Substitutions in a minibinder against a DUF3108 domain-containing protein

The target was a DUF3108 domain-containing protein from an unclassified Armatimonadota bacterium, possibly a single domain of it. The site combined a largely hydrophobic sheet surface, an exposed strand edge and neighbouring loops and helices. All structures and binding effects described here were computed, not measured.

Target sequence: MAPFLALLPLAGALWTQEAWSLRTETRAGDKAVYALTMRVEAANSLQSEGRIERSVASVRPDGTYMMRSRNLGTRITVGADSLLDETPREKAAWFGPNGLLVRWEPASAAAANAAQLTYLTTFITPPKAVQVGEGWTVMVEPGANGLKVGADIRYVLASQRDGLATVTMNYREKGTNGATATGTWTLDAKTGAPQRLEASVLNFAGETGAKATLVMVRE

Starting 64-residue binder: SDEEDSRKLLKFLLILLKFFNPFPKNIELISENGDDDSDDEDEEEKRIRKTMKLAKKIYEKLVQ

The two are predicted to dock like this:
């Protein structure tokens, strides 16, 4: 049988080039609990384990939404000693429709000191559907979001298999000794819902030689 | 130096505490040894615990 390439001139996307929006439909009342484990290696080894509940409090007509994050328990261990915080307090922030952190609520919230970790643990969706091998870049300006320097975040849809999308992340802060991170997101390919993040950070918190690893898993 | 190491550890502790819960309340410091000043504890272990105590103190007072 002759090859059918001439009979399939414009159907490449149907058999080789699927595109994925990776968008989470954001609705008020949406909730998810994440377990986060982080290890920081410098002169001392520090490990943290925590659970947070992220919930959508409201969604504006333009798709901007308010997310609340509630501490469900945190343990930070160094050697034989641990700090425990089981206080169930909430922080809130506004995000653009794609998940880009815009500002804290209220704008001067103390949570701004943790903006780097918030950017690393919040998946930012592409501006349009992407094929495997395609990427998108998010530019983060310093300011009310709490990040003291700017950063670029590069995502690439590395694969899609068995209902899961694998997206690589490369994070780079601007400035001398800025933190950098590489990571892998696992998302529900149909809904875009984050399932898992694994990441490694260099110059954590701007400290030369400080390395961190983190794992975030949706419960 | 030990001073620089303690400064970095304090910074990391506070970043992580604030990331999980930016609204500080009294938190608990726990030791597996059950003893802050054991004769068998080396100087690095004492320095770490001192830094953890300082982190707790600072964190608990952030929203005073």
């Amino acid at each position: 049988m002759a090859p059918f390439l001439a009979l399939l001139p414009l159907a490449g996307a149907l058999w080789t080039q699927e595109a994925w929006s990776l968008r989470t439909e954001t609705r008020a009342g949406d909730k998810a609990v994440y377990a986060l484990t982080m290890r920081v290696e410098a002169a001392n080894s520090l490990q943290s384990e925590g659970r947070i509940e992220r919930s959508v409090a409201s969604v504006r007509p333009d798709g901007t939404y308010m997310m609340r994050s509630r501490n469900l328990g945190t343990r930070i261990t160094v050697g034989a000693d641990s700090l425990l915080d089981e206080t169930p307090r909430e922080k809130a922030a506004w995000f653009g429709p794609n998940g880009l952190l815009v500002r804290w609520e209220p704008a001067s919230a103390a949570a701004a000191n943790a903006a780097q970790l918030t950017y690393l643990t919040t998946f930012i969706t592409p501006p349009k559907a992407v094929q495997v091998g395609e990427g998108w870049t998010v530019m983060v300006e310093p300011g009310a979001n709490g990040l003291k320097v700017g950063a670029d975040i590069r995502y690439v849809l590395a694969s899609q298999r068995d209902g899961l999308a694998t997206v690589t992340m490369n994070y780079r802060e601007k400035g001398t000794n800025g933190a950098t991170a590489t990571g892998t997101w696992t998302l529900d390919a149909k809904t875009g819902a984050p399932q898992r993040l694994e990441a490694s950070v260099l110059n954590f918190a701007g400290e030369t030689g400080a390395k961190a690893t983190l794992v975030m898993v949706r419960e | 130096s030990d001073e620089e190491d303690s400064r970095k550890l304090l910074k990391f502790l506070l970043i992580l505490l604030k990331f999980f819960n930016p609204f500080p309340k009294n938190i608990e410091l726990i030791s597996e040894n059950g003893d802050d000043d054991s004769d068998d504890e080396d100087e690095e272990e004492k320095r770490i615990r001192k830094t953890m105590k300082l982190a707790k103190k600072i964190y608990e007072k952030l929203v005073q």

Residues below belong to the binder unless labelled as the target's. Initially, binder helix 1 laid leucines and phenylalanines across the site, a short strand paired with target S82 and L84, and helix 2 covered target V78 and L83. Each mutant was made from the running best and compared with it.

R7T+L9M+I15F was predicted to be strongly deleterious. R7 had formed a salt bridge with target E207, L9 had packed against target N44 and V78, and I15 had grazed target F204. Threonine removed the charge and phenylalanine added bulk, but no reliable complex emerged to show which change mattered.

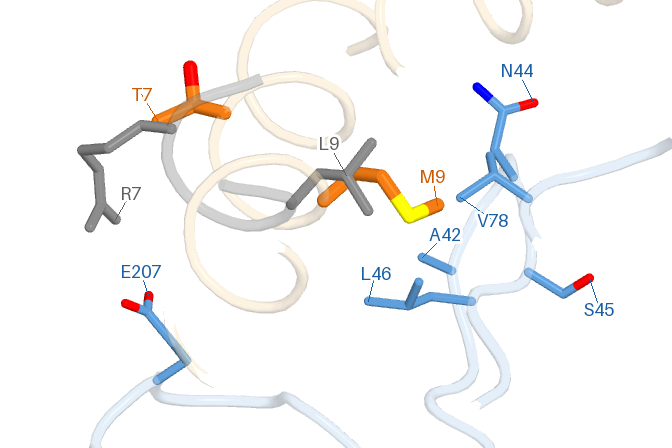
L9M and R7T near target N44, V78 and E207, with old side chains gray, new ones orange and target residues blue. The close-ups each come from a single predicted structure, whose polar contacts are dashed; the discussion ignores those that don't recur across predictions.

L29R+R47M also greatly reduced predicted binding. L29 had rested on target L83, while R47 had hardly reached target N44. The mutant's placement was uncertain, but a charge beside that leucine was a plausible liability.

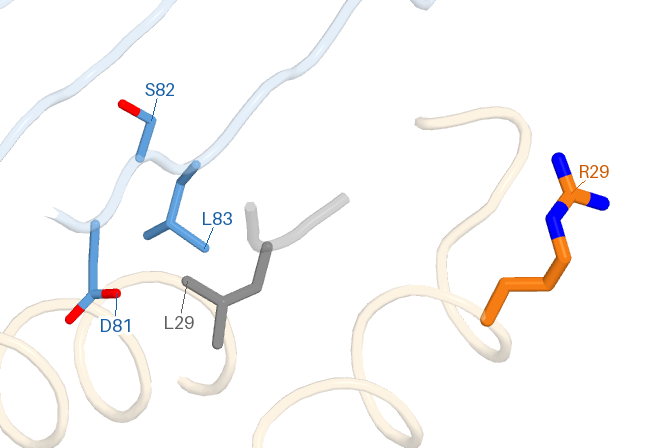
L29R, laid onto the earlier design's pose, near target D81, S82 and L83.

I15A+E32K+E45D was predicted to be beneficial and became the running best. A15 packed against target F204, which isoleucine had only brushed, suggesting that a smaller side chain let the helix settle. K32 kept the backbone hydrogen bond to target A80, and D45 lightly touched target D81. Elsewhere, F19 gained target I52, and N21 exchanged hydrogen bonds with target D85 and T87 for one with target R89. No single substitution could be credited.

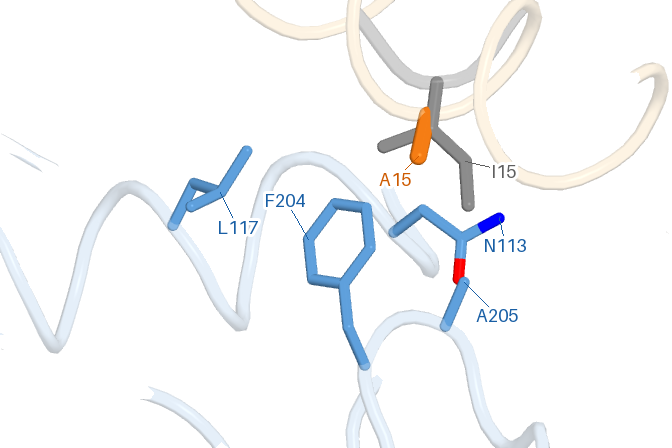
I15A near target L117, F204 and A205.

With L13Y+F23A+N26M, predicted affinity was much lower. L13 had packed against target L46, F23 had lain along target T87, P88 and R89, and N26 had hydrogen-bonded to target T87. Methionine could not replace that polar side chain, although the lack of a dependable model left the cause open.

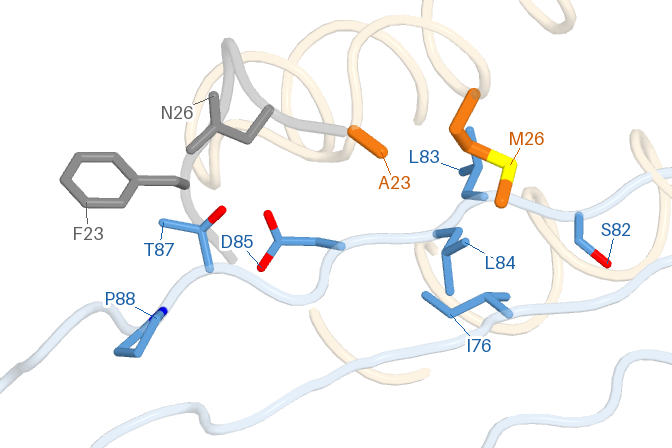
F23A and N26M, laid onto the earlier design's pose, near target D85, T87 and P88.

L13Y+P24G+K32F was predicted to impair binding severely, again without a settled binding mode. P24 had touched target R89, and glycine probably loosened its loop. K32 had bonded to target A80 through its backbone. The recurrence of L13Y hinted that tyrosine fitted poorly against target L46.

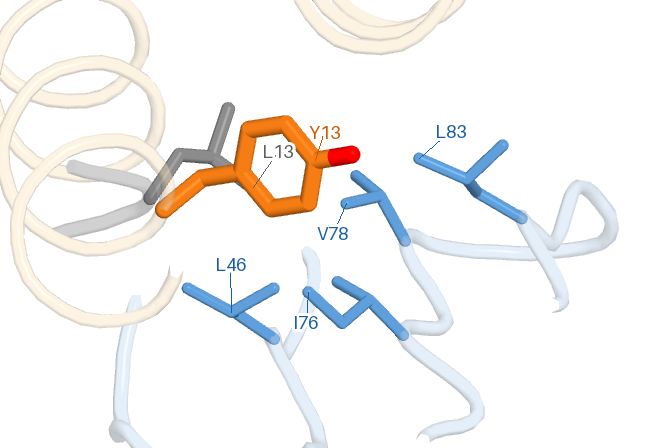
L13Y near target L46, I76 and V78.

For F12Y+L13R, predicted binding was sharply reduced and the complex could not be modelled confidently. F12 had contacted target V40, F204 and their neighbours. Adding a hydroxyl there and a charge beside target L46 may have buried polar groups without partners.

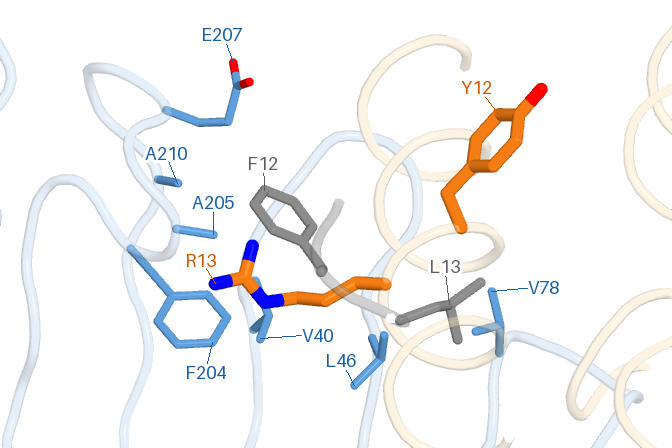
F12Y and L13R, laid onto the earlier design's pose, near target V40, L46 and F204.

D5G+A15V+F23P was predicted to be highly deleterious. G5 lost the contact with target A43, V15 only skimmed target F204, and P23 met target A112 instead of target T87 to R89. The F19 contact with target I52 and the N21 hydrogen bond to target R89 also disappeared. This partly reversed the shifts that had accompanied A15, consistent with limited room at that position.

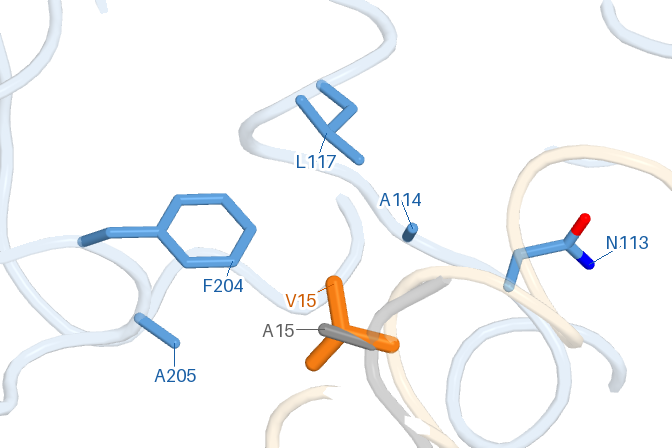
A15V near target A114, L117 and F204.

L9R+N21Y gave a far lower predicted affinity. L9 had packed against target V78, an unpromising neighbour for arginine. N21 had hydrogen-bonded to target R89 while lying against target K91, where tyrosine may have been too large. No trustworthy structure was available to check either idea.

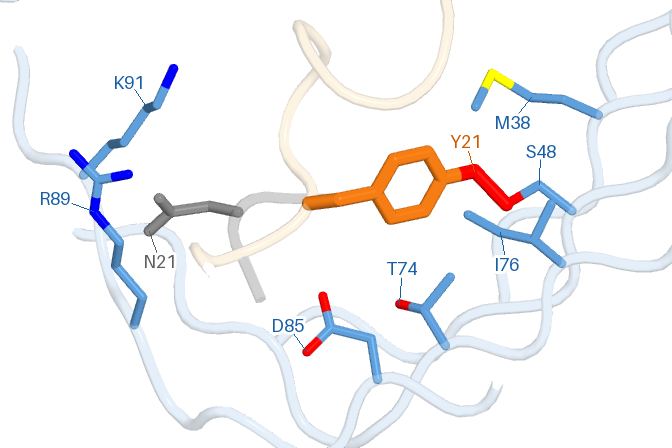
N21Y near target D85, R89 and K91.

A15R+L17Y+Y59F was predicted to impair binding greatly, leaving the binder's position unresolved. Larger side chains replaced A15 against target F204 and L17 against target I76, possibly crowding the helix. Y59F removed the hydroxyl that could hydrogen-bond to target R89.

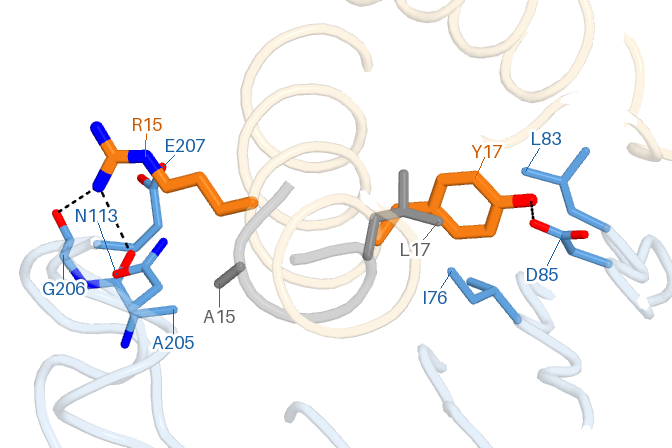
A15R and L17Y near target I76, L83 and A205.

Under F20E+N26F, predicted binding was heavily reduced. F20 had covered target L36, G50, I52 and T74, a mostly nonpolar patch where burying glutamate would be costly. N26F also removed the polar side chain beside target T87. Both explanations were inferences, as no reliable complex formed in the model.

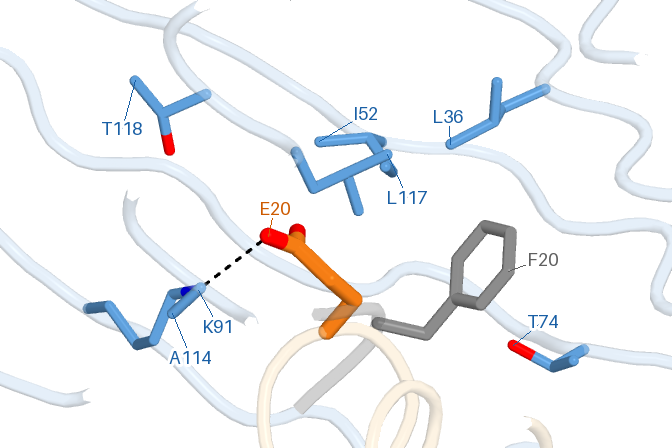
F20E near target L36, I52 and T74.

L9F+N21G was predicted to be very deleterious. F9 made no stable contact where leucine had met target N44 and V78, and nearby D5 lost target A43. G21 gave up the hydrogen bond to target R89 and scarcely reached target K91. Helix 1 thus appeared to lose support at both ends.

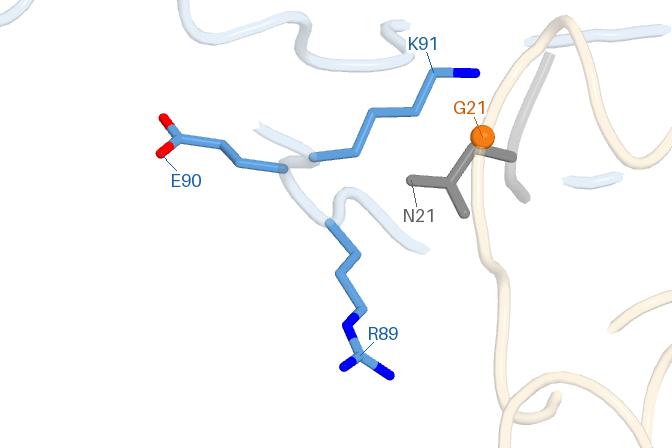
N21G near target R89, E90 and K91.

F12I+F23N was predicted to improve binding and was carried forward as the running best. I12 touched fewer residues than phenylalanine but retained target V40 and F204. N23 stayed against target R89 and added a backbone hydrogen bond to target D85. L16 gained target F204 and K8 hydrogen-bonded to the target T208 backbone, while K11 lost its salt bridge with target E207. A smaller hydrophobe may have seated the helix better, but the loop change could equally have been responsible.

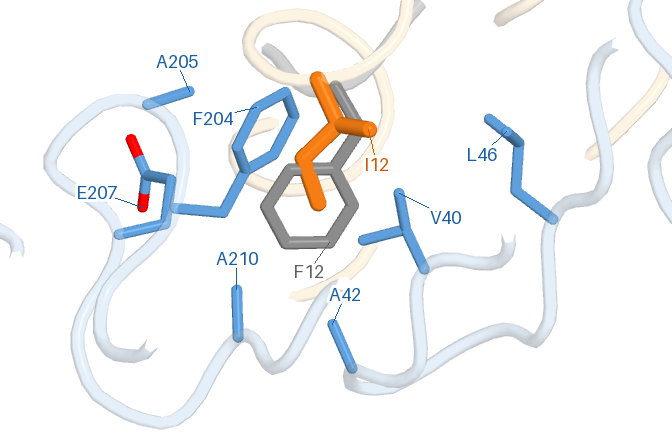
F12I near target V40, L46 and F204.

K56R+V63F was predicted to be neutral, so it was not retained. R56 packed against target L83, which lysine had barely reached, and F63 met target R89 and A112 as valine had. L62 also gained target A112, but these additions on helix 2 seemed to contribute little.

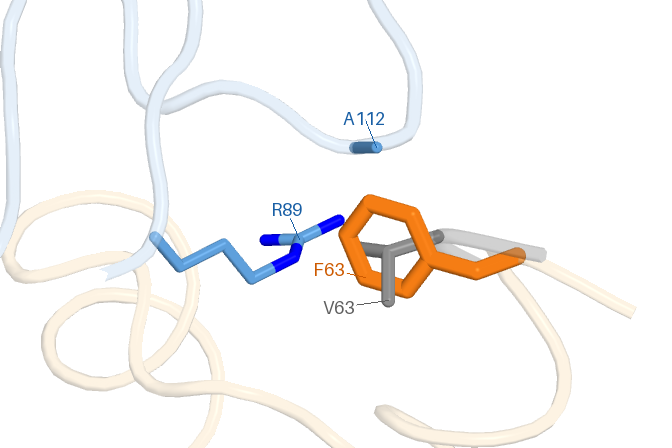
V63F near target R89 and A112.

Predicted affinity was lower for F20T+P22S+K32G. Of the patch that F20 had covered, T20 kept only target T74. S22 still touched target D85, and G32 preserved the backbone bond to target A80. The L16 contact with target F204 and the P24 and Y59 contacts with target R89 were lost. Reduced hydrophobic coverage was a likely contributor.

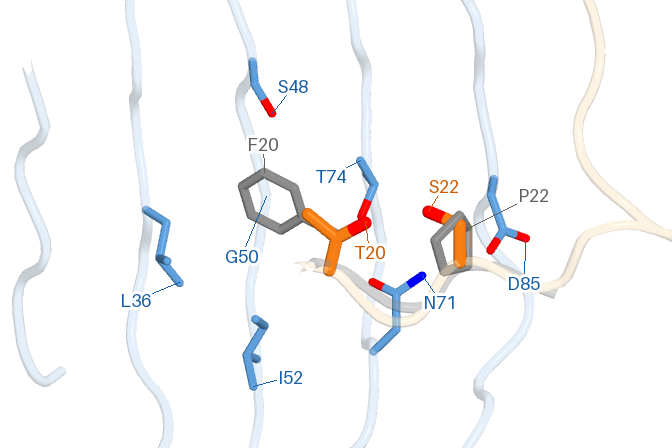
F20T and P22S near target L36, I52, T74 and D85.

F20L+V63W left predicted binding essentially unchanged and was not adopted. L20 gave up target L36 and I52 but packed against target T74 and I76, while W63 kept valine's partners. Position 20 therefore appeared to accept another sizeable hydrophobe without needing a ring.

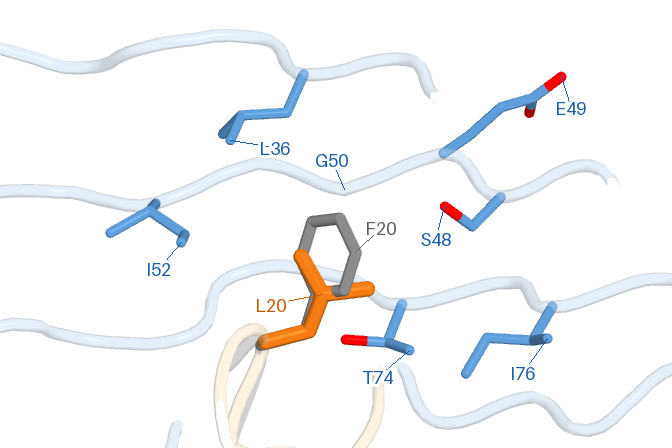
F20L near target L36, T74 and I76.

L17D+I30N was predicted to be strongly deleterious, with no convincing placement of the binder. L17 had packed against target I76 and L83. I30 had paired with the target S82 backbone and covered target L84. Polar replacements probably suited neither leucine-lined surface, and asparagine also tends to destabilise strands.

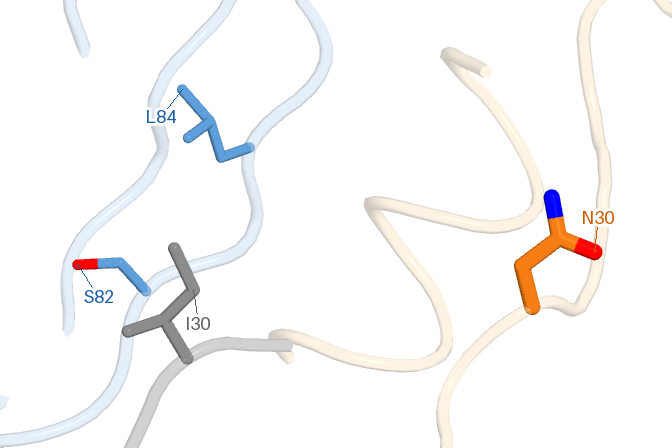
I30N, laid onto the earlier design's pose, near target S82 and L84.

For K18R+R49Y, predicted affinity was about the same, and the running best stood. R18 kept the hydrogen bonds to target K91 and A111 and added one to the target N113 backbone, with less packing. Y49 remained against target D81 without the salt bridge. Either these changes were minor or they offset each other.

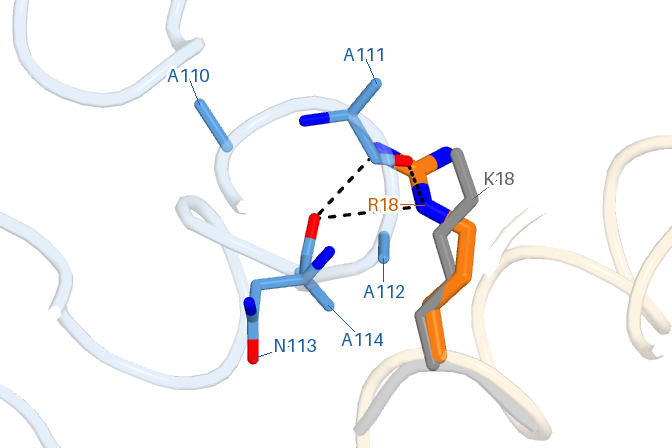
K18R near target A111, A112 and N113.

F19V+N26Q+R47Y was predicted to impair binding severely. F19 had reached target L36, I52, L117 and T121, a span that valine was probably too short to fill. N26 had hydrogen-bonded to target T87, and R47 had been peripheral. The uncertain model could not separate their effects.

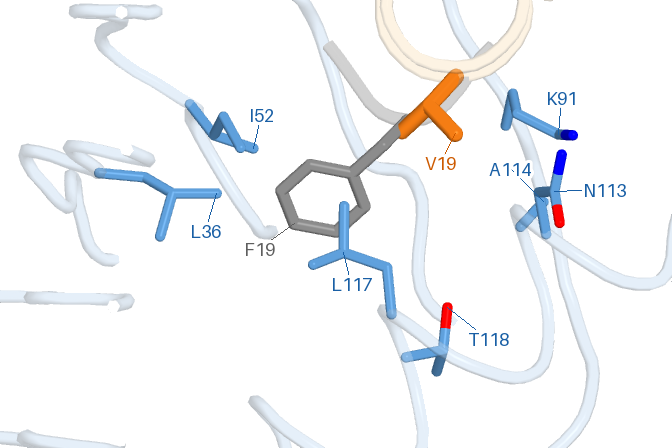
F19V near target L36, I52 and L117.

The best design overall carried F12I+I15A+F23N+E32K+E45D. Its predicted binding was greatly improved over the start, with a confidently modelled interface.

Final binder: SDEEDSRKLLKILLALLKFFNPNPKNIELISKNGDDDSDDEDEEDKRIRKTMKLAKKIYEKLVQ

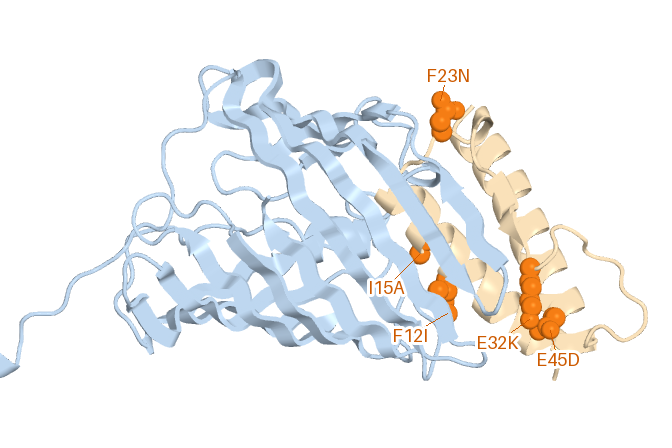
The final complex, with the target pale blue, the binder pale orange and side chains differing from the start as orange spheres.

The predictions favored a closely fitted hydrophobic face on helix 1, although substitutions always came in groups. That face had leucines at 9, 13, 16 and 17 against target V78, L46, M38 and I76, isoleucine at 12 and small alanine at 15 beside target F204, phenylalanine at 19, and phenylalanine or leucine at 20. In the following loop they favored asparagines at 21, 23 and 26, near target R89, D85 and T87. The strand retained its backbone pairing, with hydrophobic L29 and I30 on target L83 and L84.

The changes to avoid, on these predictions, were charges on the hydrophobic contacts, extra bulk at 9, 13, 15 or 17, and small side chains at 19 or 20. Positions 18, 49, 56 and 63 tolerated the replacements tried, without a predicted gain.